Designing a minibinder against a PemK/MazF family toxin

How can a small helical protein cover a greasy surface while also satisfying the polar groups scattered across it? That is the problem posed by this type II toxin-antitoxin system PemK/MazF family toxin from an unclassified Tychonema. Its strands and loops present isoleucine, leucine, methionine and phenylalanine side chains, interspersed with arginines and serines. The complexes described here are computer models, and every binding outcome is a prediction drawn from them.

The target sequence is: MTLNSKRGEIWLVQLDPTRGQEIQKTRPAVIISSEMLSSIPMRIIIPVAKWQPKFQNRPFMIPIQRTEENGLDTDSVGNILQIRSVASERFVKCLG

The starting binder, 63 residues long, is: MLEAIMKFLDDFAERKIPPTEEEAKAEVDEFAEKYFPNKKPAELTEEFKESMLPVVLEVIANQ

Computed backbone of the complex, before any changes:
């Protein structure tokens, strides 16, 4: 019940609501919310996608390198056009 | 860029007197134009503003 997520962590988050009994999609996201709001059951996130060459010159696609600590499988980008708040119940698993 | 966004959100979370919705929108507009001047197409800057405003309003509501 208590959300243990912290700014800078990458979590798998349920971002795409589906209708009926369809399988929900989970996506990596990085937490950027203020630590002053850590007691509130929501976090502000930026969705993370795998890096692709077409993103090289896109100012809204921010590079996020894979590290041993952050749990990403490959170098990635954050899509700041998709910044959003997400309820704590949507957080599935911390990747790092 | 992420650091700028995080600082922007922190500034709202730290305020003793929250801004009105119109004031918050103006600050979001100013932030976007500061960091994305001359970006084309202009539609992406507006898309960013539309995504940012609800987030900022939620920060204000929960401080």
């Amino acid at each position: 019940m208590t959300l243990n997520s912290k700014r800078g962590e990458i979590w798998l988050v349920q971002l795409d609501p589906t209708r009926g009994q369809e399988i929900q999609k989970t996506r990596p996201a990085v937490i950027i919310s203020s630590e002053m709001l850590s007691s509130i059951p929501m976090r502000i996130i930026i969705p993370v996608a795998k890096w692709q060459p077409k993103f090289q010159n896109r100012p809204f696609m921010i590079p996020i390198q894979r590290t041993e600590e952050n749990g990403l499988d490959t170098d990635s980008v954050g899509n700041i056009l998709q910044i959003r708040s997400v309820a704590s119940e949507r957080f599935v698993k911390c990747l790092g | 860029m992420l650091e700028a966004i995080m600082k922007f959100l922190d500034d709202f979370a730290e305020r003793k007197i929250p801004p009105t919705e119109e004031e918050a929108k103006a600050e979001v507009d100013e932030f976007a134009e500061k960091y994305f001047p001359n970006k084309k197409p202009a539609e992406l800057t507006e898309e960013f503003k539309e995504s940012m405003l609800p987030v900022v309003l939620e920060v204000i509501a929960n401080q």

The binder meets the target mainly through its first and third helices and a loop. It serves as the first lead, and each mutant is built from, and compared with, the current lead. All substitutions are in the binder.

1. What follows from E14L and E58D, when Glu14 rests against target Met36, and Glu58 touches target Met42 and hydrogen-bonds to target Ser85? Predicted binding is about the same, and the lead stays. Leu14 still meets Met36, while the shorter Asp58 keeps the hydrogen bond but leaves Met42, a contact that appears dispensable.

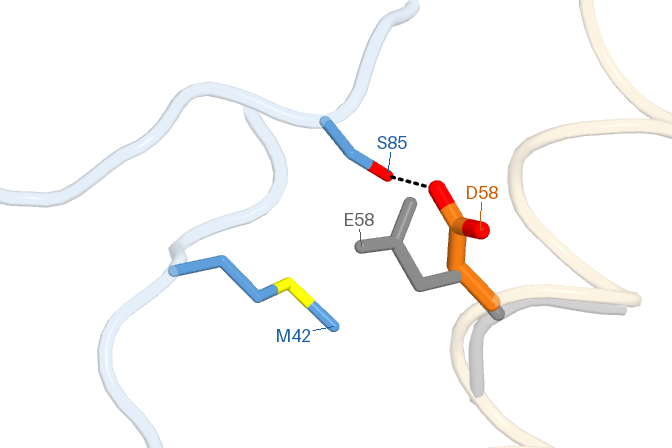
E58D beside target Met42 and Ser85, with the old side chain gray, the new one orange and target residues blue. Throughout, dashed lines are the polar contacts of just the one model drawn; a bond that most other predictions lack is treated as absent in the text.

2. How does the binder respond to D10E, F36H and K39R? Asp10 forms a salt bridge with target Arg7 and a hydrogen bond with target Ser34, Phe36 lies against target Pro59, Phe60 and Ile80, and Lys39 has no lasting partner. The mutant underperforms in silico. Glu10 preserves its polar links and Arg39 stays free, but the more polar His36 leaves the hydrophobic patch, which is the likeliest cost.

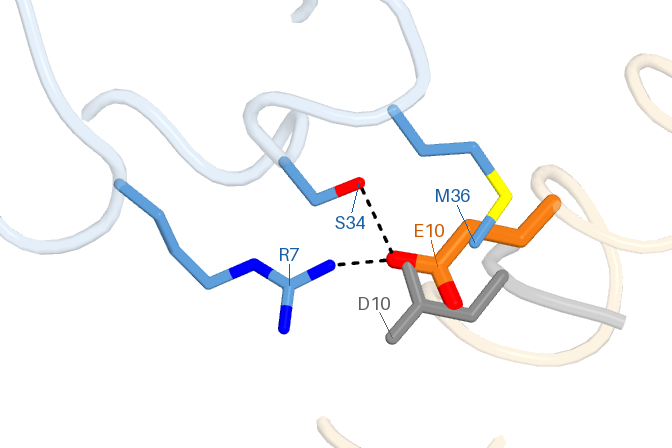
D10E with target Arg7, Ser34 and Met36.

3. Met1 covers target Ile62 and Ile80, Ile5 also meets Ile80, and Glu58 bonds to target Ser85, so what do M1V, I5Q and E58I do? They are predicted to diminish binding severely. The model cannot place this mutant reliably, leaving its contacts unknown. A polar glutamine facing isoleucine is one plausible liability.

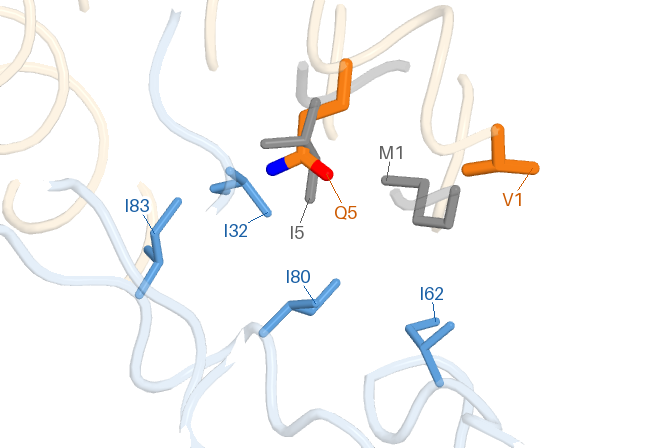
I5Q and M1V, overlaid on the earlier design's pose, with target Ile32, Ile62, Ile80 and Ile83.

4. What about L9I, L44A and E58R, given that Leu9 touches target Ile32 and Ile44, Leu44 touches target Phe60, and Glu58 meets target Met42 and Ser85? The mutant roughly matches the current lead in silico and is not adopted. Ile9 retains only Ile44, Ala44 reaches Phe60 and target Leu81, and Arg58 keeps Met42 without the hydrogen bond. Position 58 apparently does not require a negative charge.

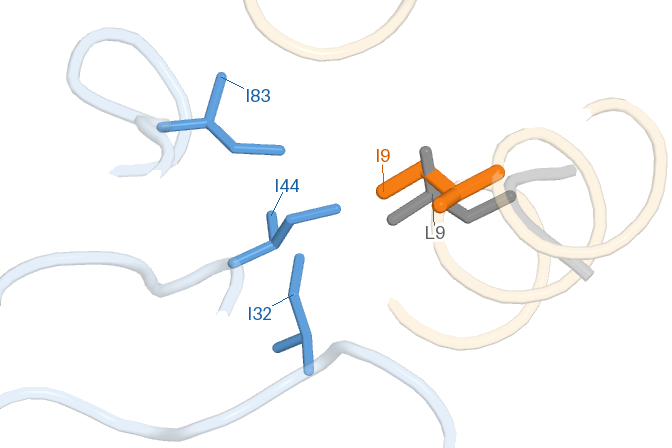
L9I among target Ile32, Ile44 and Ile83.

5. What comes of P41Y and S51N, where loop residue Pro41 makes no regular contact and Ser51 hydrogen-bonds to the backbone of target Leu81? The pair is predicted to boost binding, and this mutant becomes the current lead. Asn51 maintains the backbone bond, while Tyr41 settles against target Pro59. Aromatic rings pair well with proline, so that added contact may explain the gain, though the substitutions arrive together.

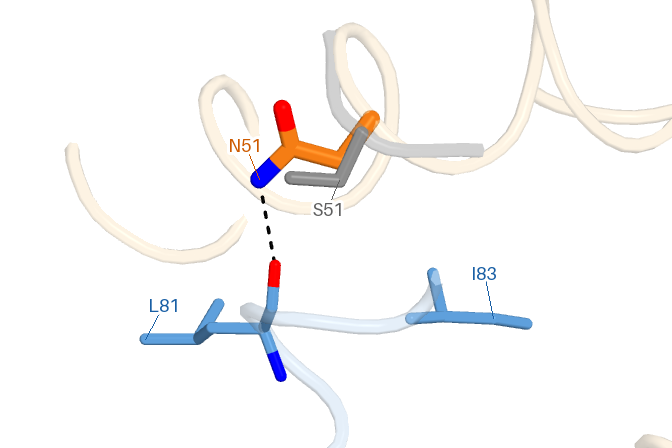
S51N next to target Leu81 and Ile83.

6. Asp10 pairs with target Arg7 and Ser34, and Asn62 leans on target Ile40, so what happens when D10N and N62D move a negative charge from one to the other? The mutant underperforms badly in silico. Asn10 only brushes its former partners, while Asp62 keeps Ile40 and adds a backbone hydrogen bond with target Ser39. The new bond probably cannot repay the lost salt bridge.

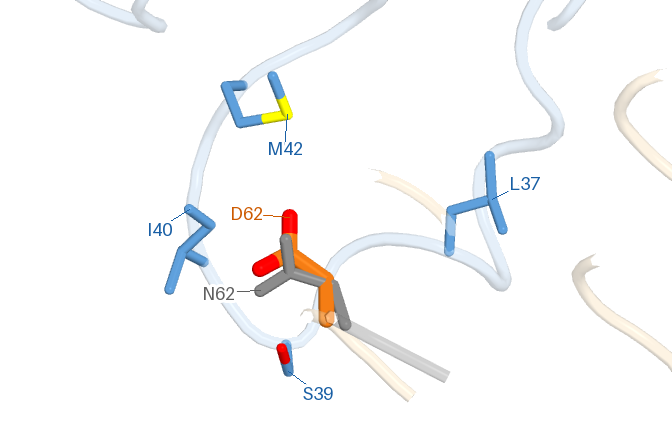
N62D near target Leu37, Ser39, Ile40 and Met42.

7. How do D10S and A13G fare, shrinking the partner of target Arg7 and an alanine that now grazes target Ser34 and Met36? Predicted binding declines. Ser10 hydrogen-bonds to Arg7 but offers no charge, Gly13 loses touch with the target, and binder Glu14 slips off Met36. Glycine may also loosen the first helix.

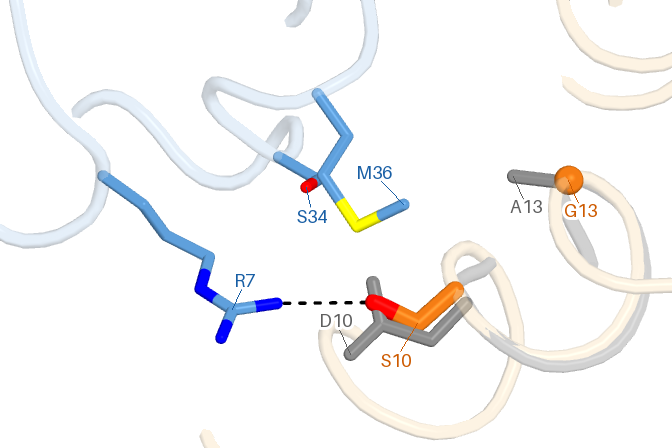
D10S and A13G facing target Arg7, Ser34 and Met36.

8. With Met1 against target Ile62 and Glu14 against target Met36, what is the effect of M1F and E14D? Together they are predicted to diminish binding sharply. Asp14 stays on Met36, but Phe1 moves to target Ile80, which binder Phe36 no longer touches. The new ring may disturb that packing, and aspartate is less favorable in a helix than glutamate.

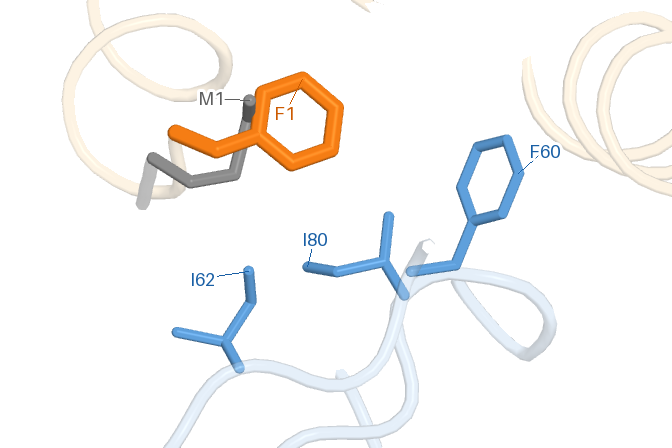
M1F with target Phe60, Ile62 and Ile80.

9. Where do L2S, F36L and E58K take the design? Leu2 skims target Ile46, Ile62, Ile64 and Ile80, Phe36 covers target Pro59, Phe60 and Ile80, and Glu58 meets target Met42 and Ser85. The mutant falls far behind in silico, and no dependable bound arrangement emerges. Since arginine was tolerated at 58, lost hydrophobic surface at 2 and 36 seems a likelier cause than charge reversal.

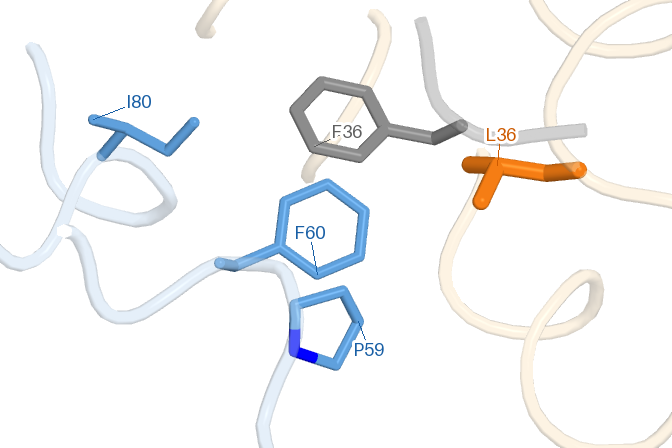
F36L, superimposed on the earlier design's pose, with target Pro59, Phe60 and Ile80.

10. What results from E30A, Y41P and E47Q, when Glu30 lies clear of the target, Tyr41 touches target Pro59 and Glu47 touches target Leu81? The combination is predicted to diminish binding. Ala30 remains uninvolved, Gln47 only grazes Leu81, and the restored Pro41 gives up Pro59. This supports a role for the tyrosine without isolating it.

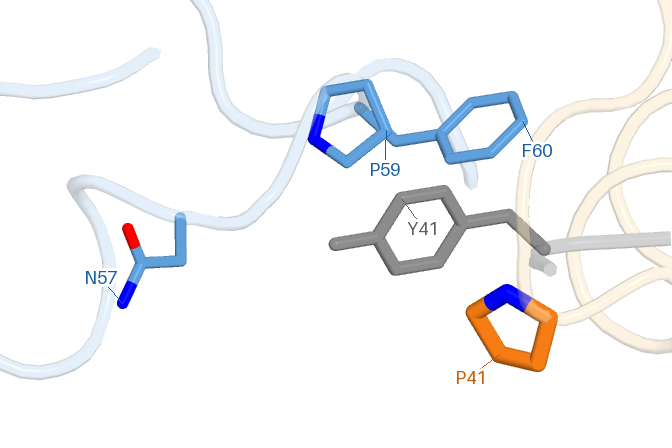
Y41P beside target Asn57, Pro59 and Phe60.

11. Met6 lies against target Arg7 and Ile32, Asp10 bridges to Arg7, and Phe36 sits on the patch around target Phe60, so how do M6G, D10E and F36D perform? They underperform in silico. Glu10 keeps the salt bridge, but Gly6 hardly reaches its neighbors and Asp36 abandons the patch. Other binder residues pick up contacts with Phe60, apparently too little to replace the ring.

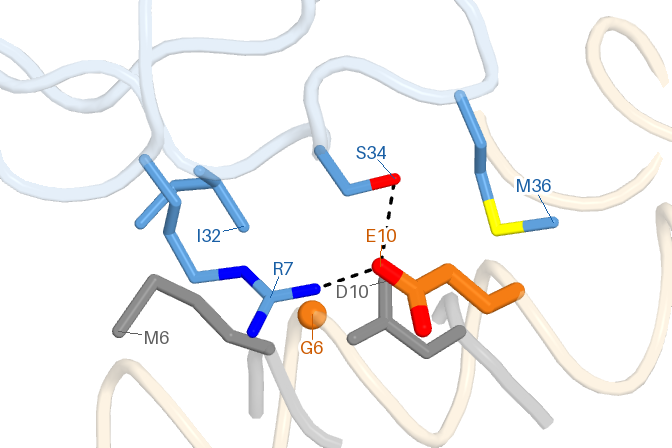
D10E and M6G with target Arg7, Ile32, Ser34 and Met36.

12. What do M6D and E47N bring, replacing the methionine against target Arg7 and Ile32 and the glutamate against target Leu81? Predicted binding drops steeply, and the model finds no trustworthy placement. Although Arg7 is nearby, a carboxylate may be costly to bury beside Ile32, and both new residues are poor helix formers.

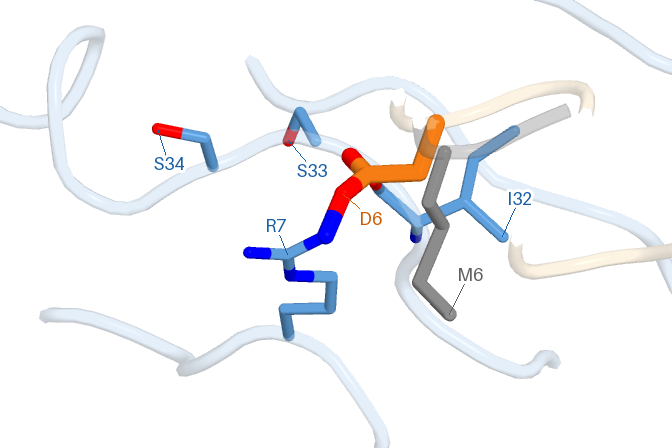
M6D near target Arg7, Ile32, Ser33 and Ser34.

13. Leu2 lightly touches a cluster of target isoleucines and Thr45 just reaches target Phe60, so what follows from L2E and T45F? The mutant underperforms by a wide margin in silico. Glu2 brushes target Ile62 and Ile80, Phe45 finds no consistent partner, and binder Phe36 loses Ile80. Charge beside this greasy cluster may be expensive even where contact is light.

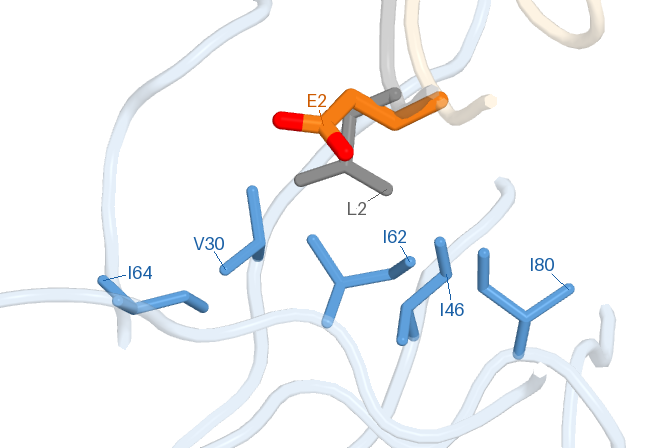
L2E among target Val30, Ile46, Ile62, Ile64 and Ile80.

14. How do D10Q, L44N and N62H affect a binder whose original residues there meet target Arg7 and Ser34, Phe60, and Ile40, respectively? They are predicted to diminish binding. Asn44 touches Phe60 and target Leu81, and His62 holds on to Ile40, but Gln10 scarcely reaches Arg7. The missing salt bridge is again the main suspect.

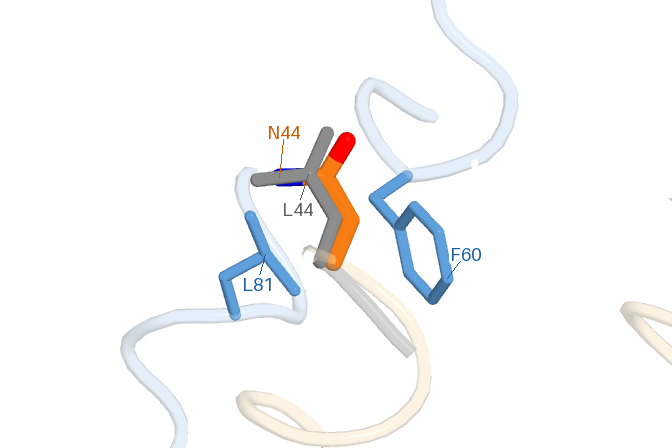
L44N against target Phe60 and Leu81.

15. What does added bulk do in I5M, A13M and N51W? Ile5 touches target Ile80, Ala13 skims target Ser34 and Met36, and Asn51 bonds to the backbone of target Leu81. The mutant underperforms heavily in silico. Met5 adds target Ile46, Met13 spreads over Ser34, Met36 and target Leu37, and Trp51 rests on Leu81. However, the backbone bond disappears, as does the hydrogen bond from binder Asp10 to Ser34, suggesting that bulk crowds out polar pairings.

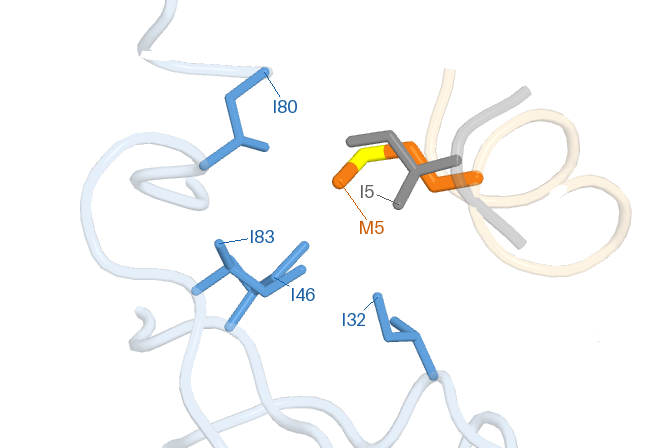
I5M with target Ile32, Ile46, Ile80 and Ile83.

16. With Met6 on target Arg7 and Ile32, and Val59 on target Leu37, what is the outcome of M6A and V59N? Predicted binding is essentially unchanged, so the current lead stands. Ala6 makes a backbone hydrogen bond with Arg7, Asn59 shifts to target Ile44, and contacts elsewhere are both gained and lost. Position 6 seems able to spare its long side chain, perhaps because alanine remains nonpolar and favors a helix.

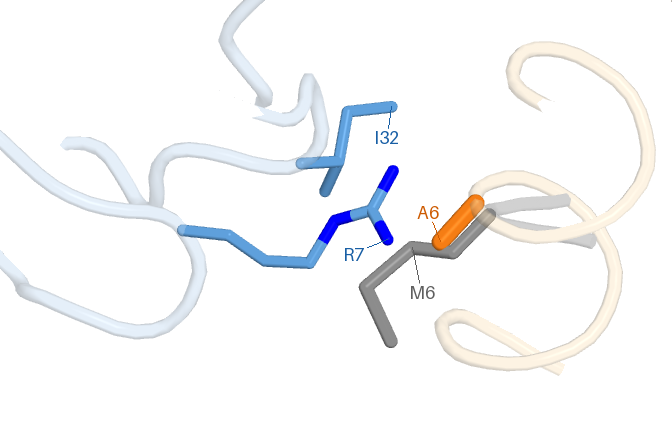
M6A beside target Arg7 and Ile32.

17. What happens with Y35H, L44E and E47Q, where Tyr35 has no regular target partner, Leu44 touches target Phe60 and Glu47 touches target Leu81? This mutant outperforms the current lead in silico and replaces it. His35 stays off the target and Gln47 keeps Leu81. Glu44 lays its carbon chain against Phe60 and Leu81 and forms a salt bridge with target Arg58. That pairing, unavailable to alanine or asparagine, plausibly drives the gain, although no mutant tests it alone.

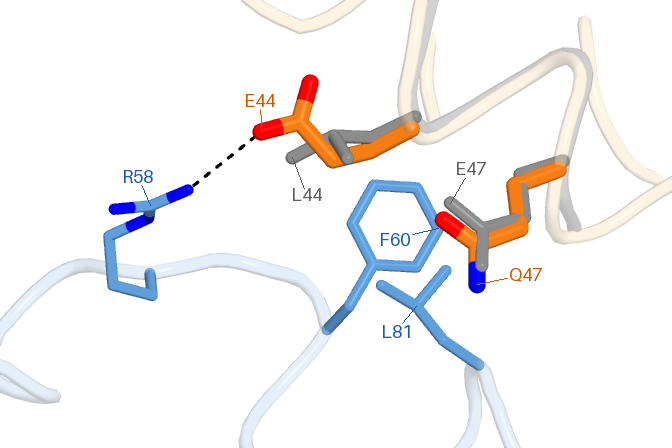
L44E and E47Q with target Arg58, Phe60 and Leu81.

18. Ala13 now rests on target Met36 and Gln47 on target Leu81, so how do A13T and Q47H compare? They are predicted to diminish binding. Both new residues only graze those partners, and binder Glu14 also loses Met36. Branched threonine and the histidine ring may fit these helical positions less comfortably.

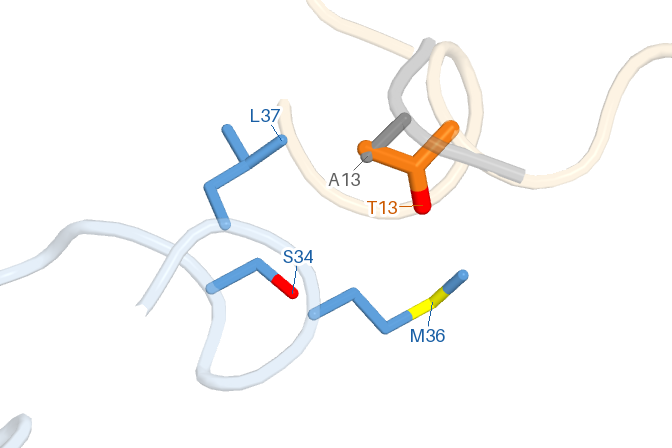
A13T near target Ser34, Met36 and Leu37.

The best design overall is mutant 17, which carries Y35H, P41Y, L44E, E47Q and S51N. It far outperforms the starting binder in silico, and its interface is modeled with confidence.

Its sequence is: MLEAIMKFLDDFAERKIPPTEEEAKAEVDEFAEKHFPNKKYAEETEQFKENMLPVVLEVIANQ

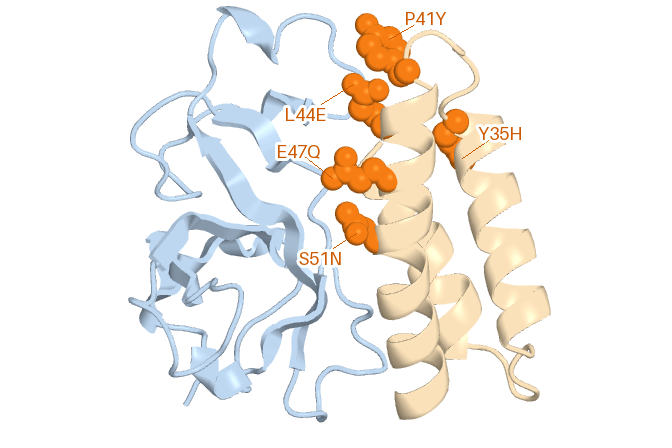
The whole final complex, with the target pale blue, the binder pale orange and side chains that differ from the start as orange spheres.

The predictions favor a broad hydrophobic face supported by well-placed acids. Binder Met1, Leu2, Ile5 and Leu9 cover the target's isoleucines, and Phe48, Met52 and Val55 extend that cover across target Phe60, Ile80, Ile83 and Ile44. Aromatic rings at binder positions 36 and 41 suit the loop around target Pro59. Binder Asp10 and Glu44 pair with target Arg7 and Arg58, while a small polar residue at 51 bonds to the backbone of target Leu81. Alanine appears to suit position 13, and positions 58 and 59 allow some variety.

The predictions discourage neutralizing Asp10, replacing Phe36, placing polar or charged groups at 2, 5 or 6, introducing glycine into the first helix and adding bulk at 13 or 51. Because every mutant combines substitutions, these preferences for individual positions remain inferences.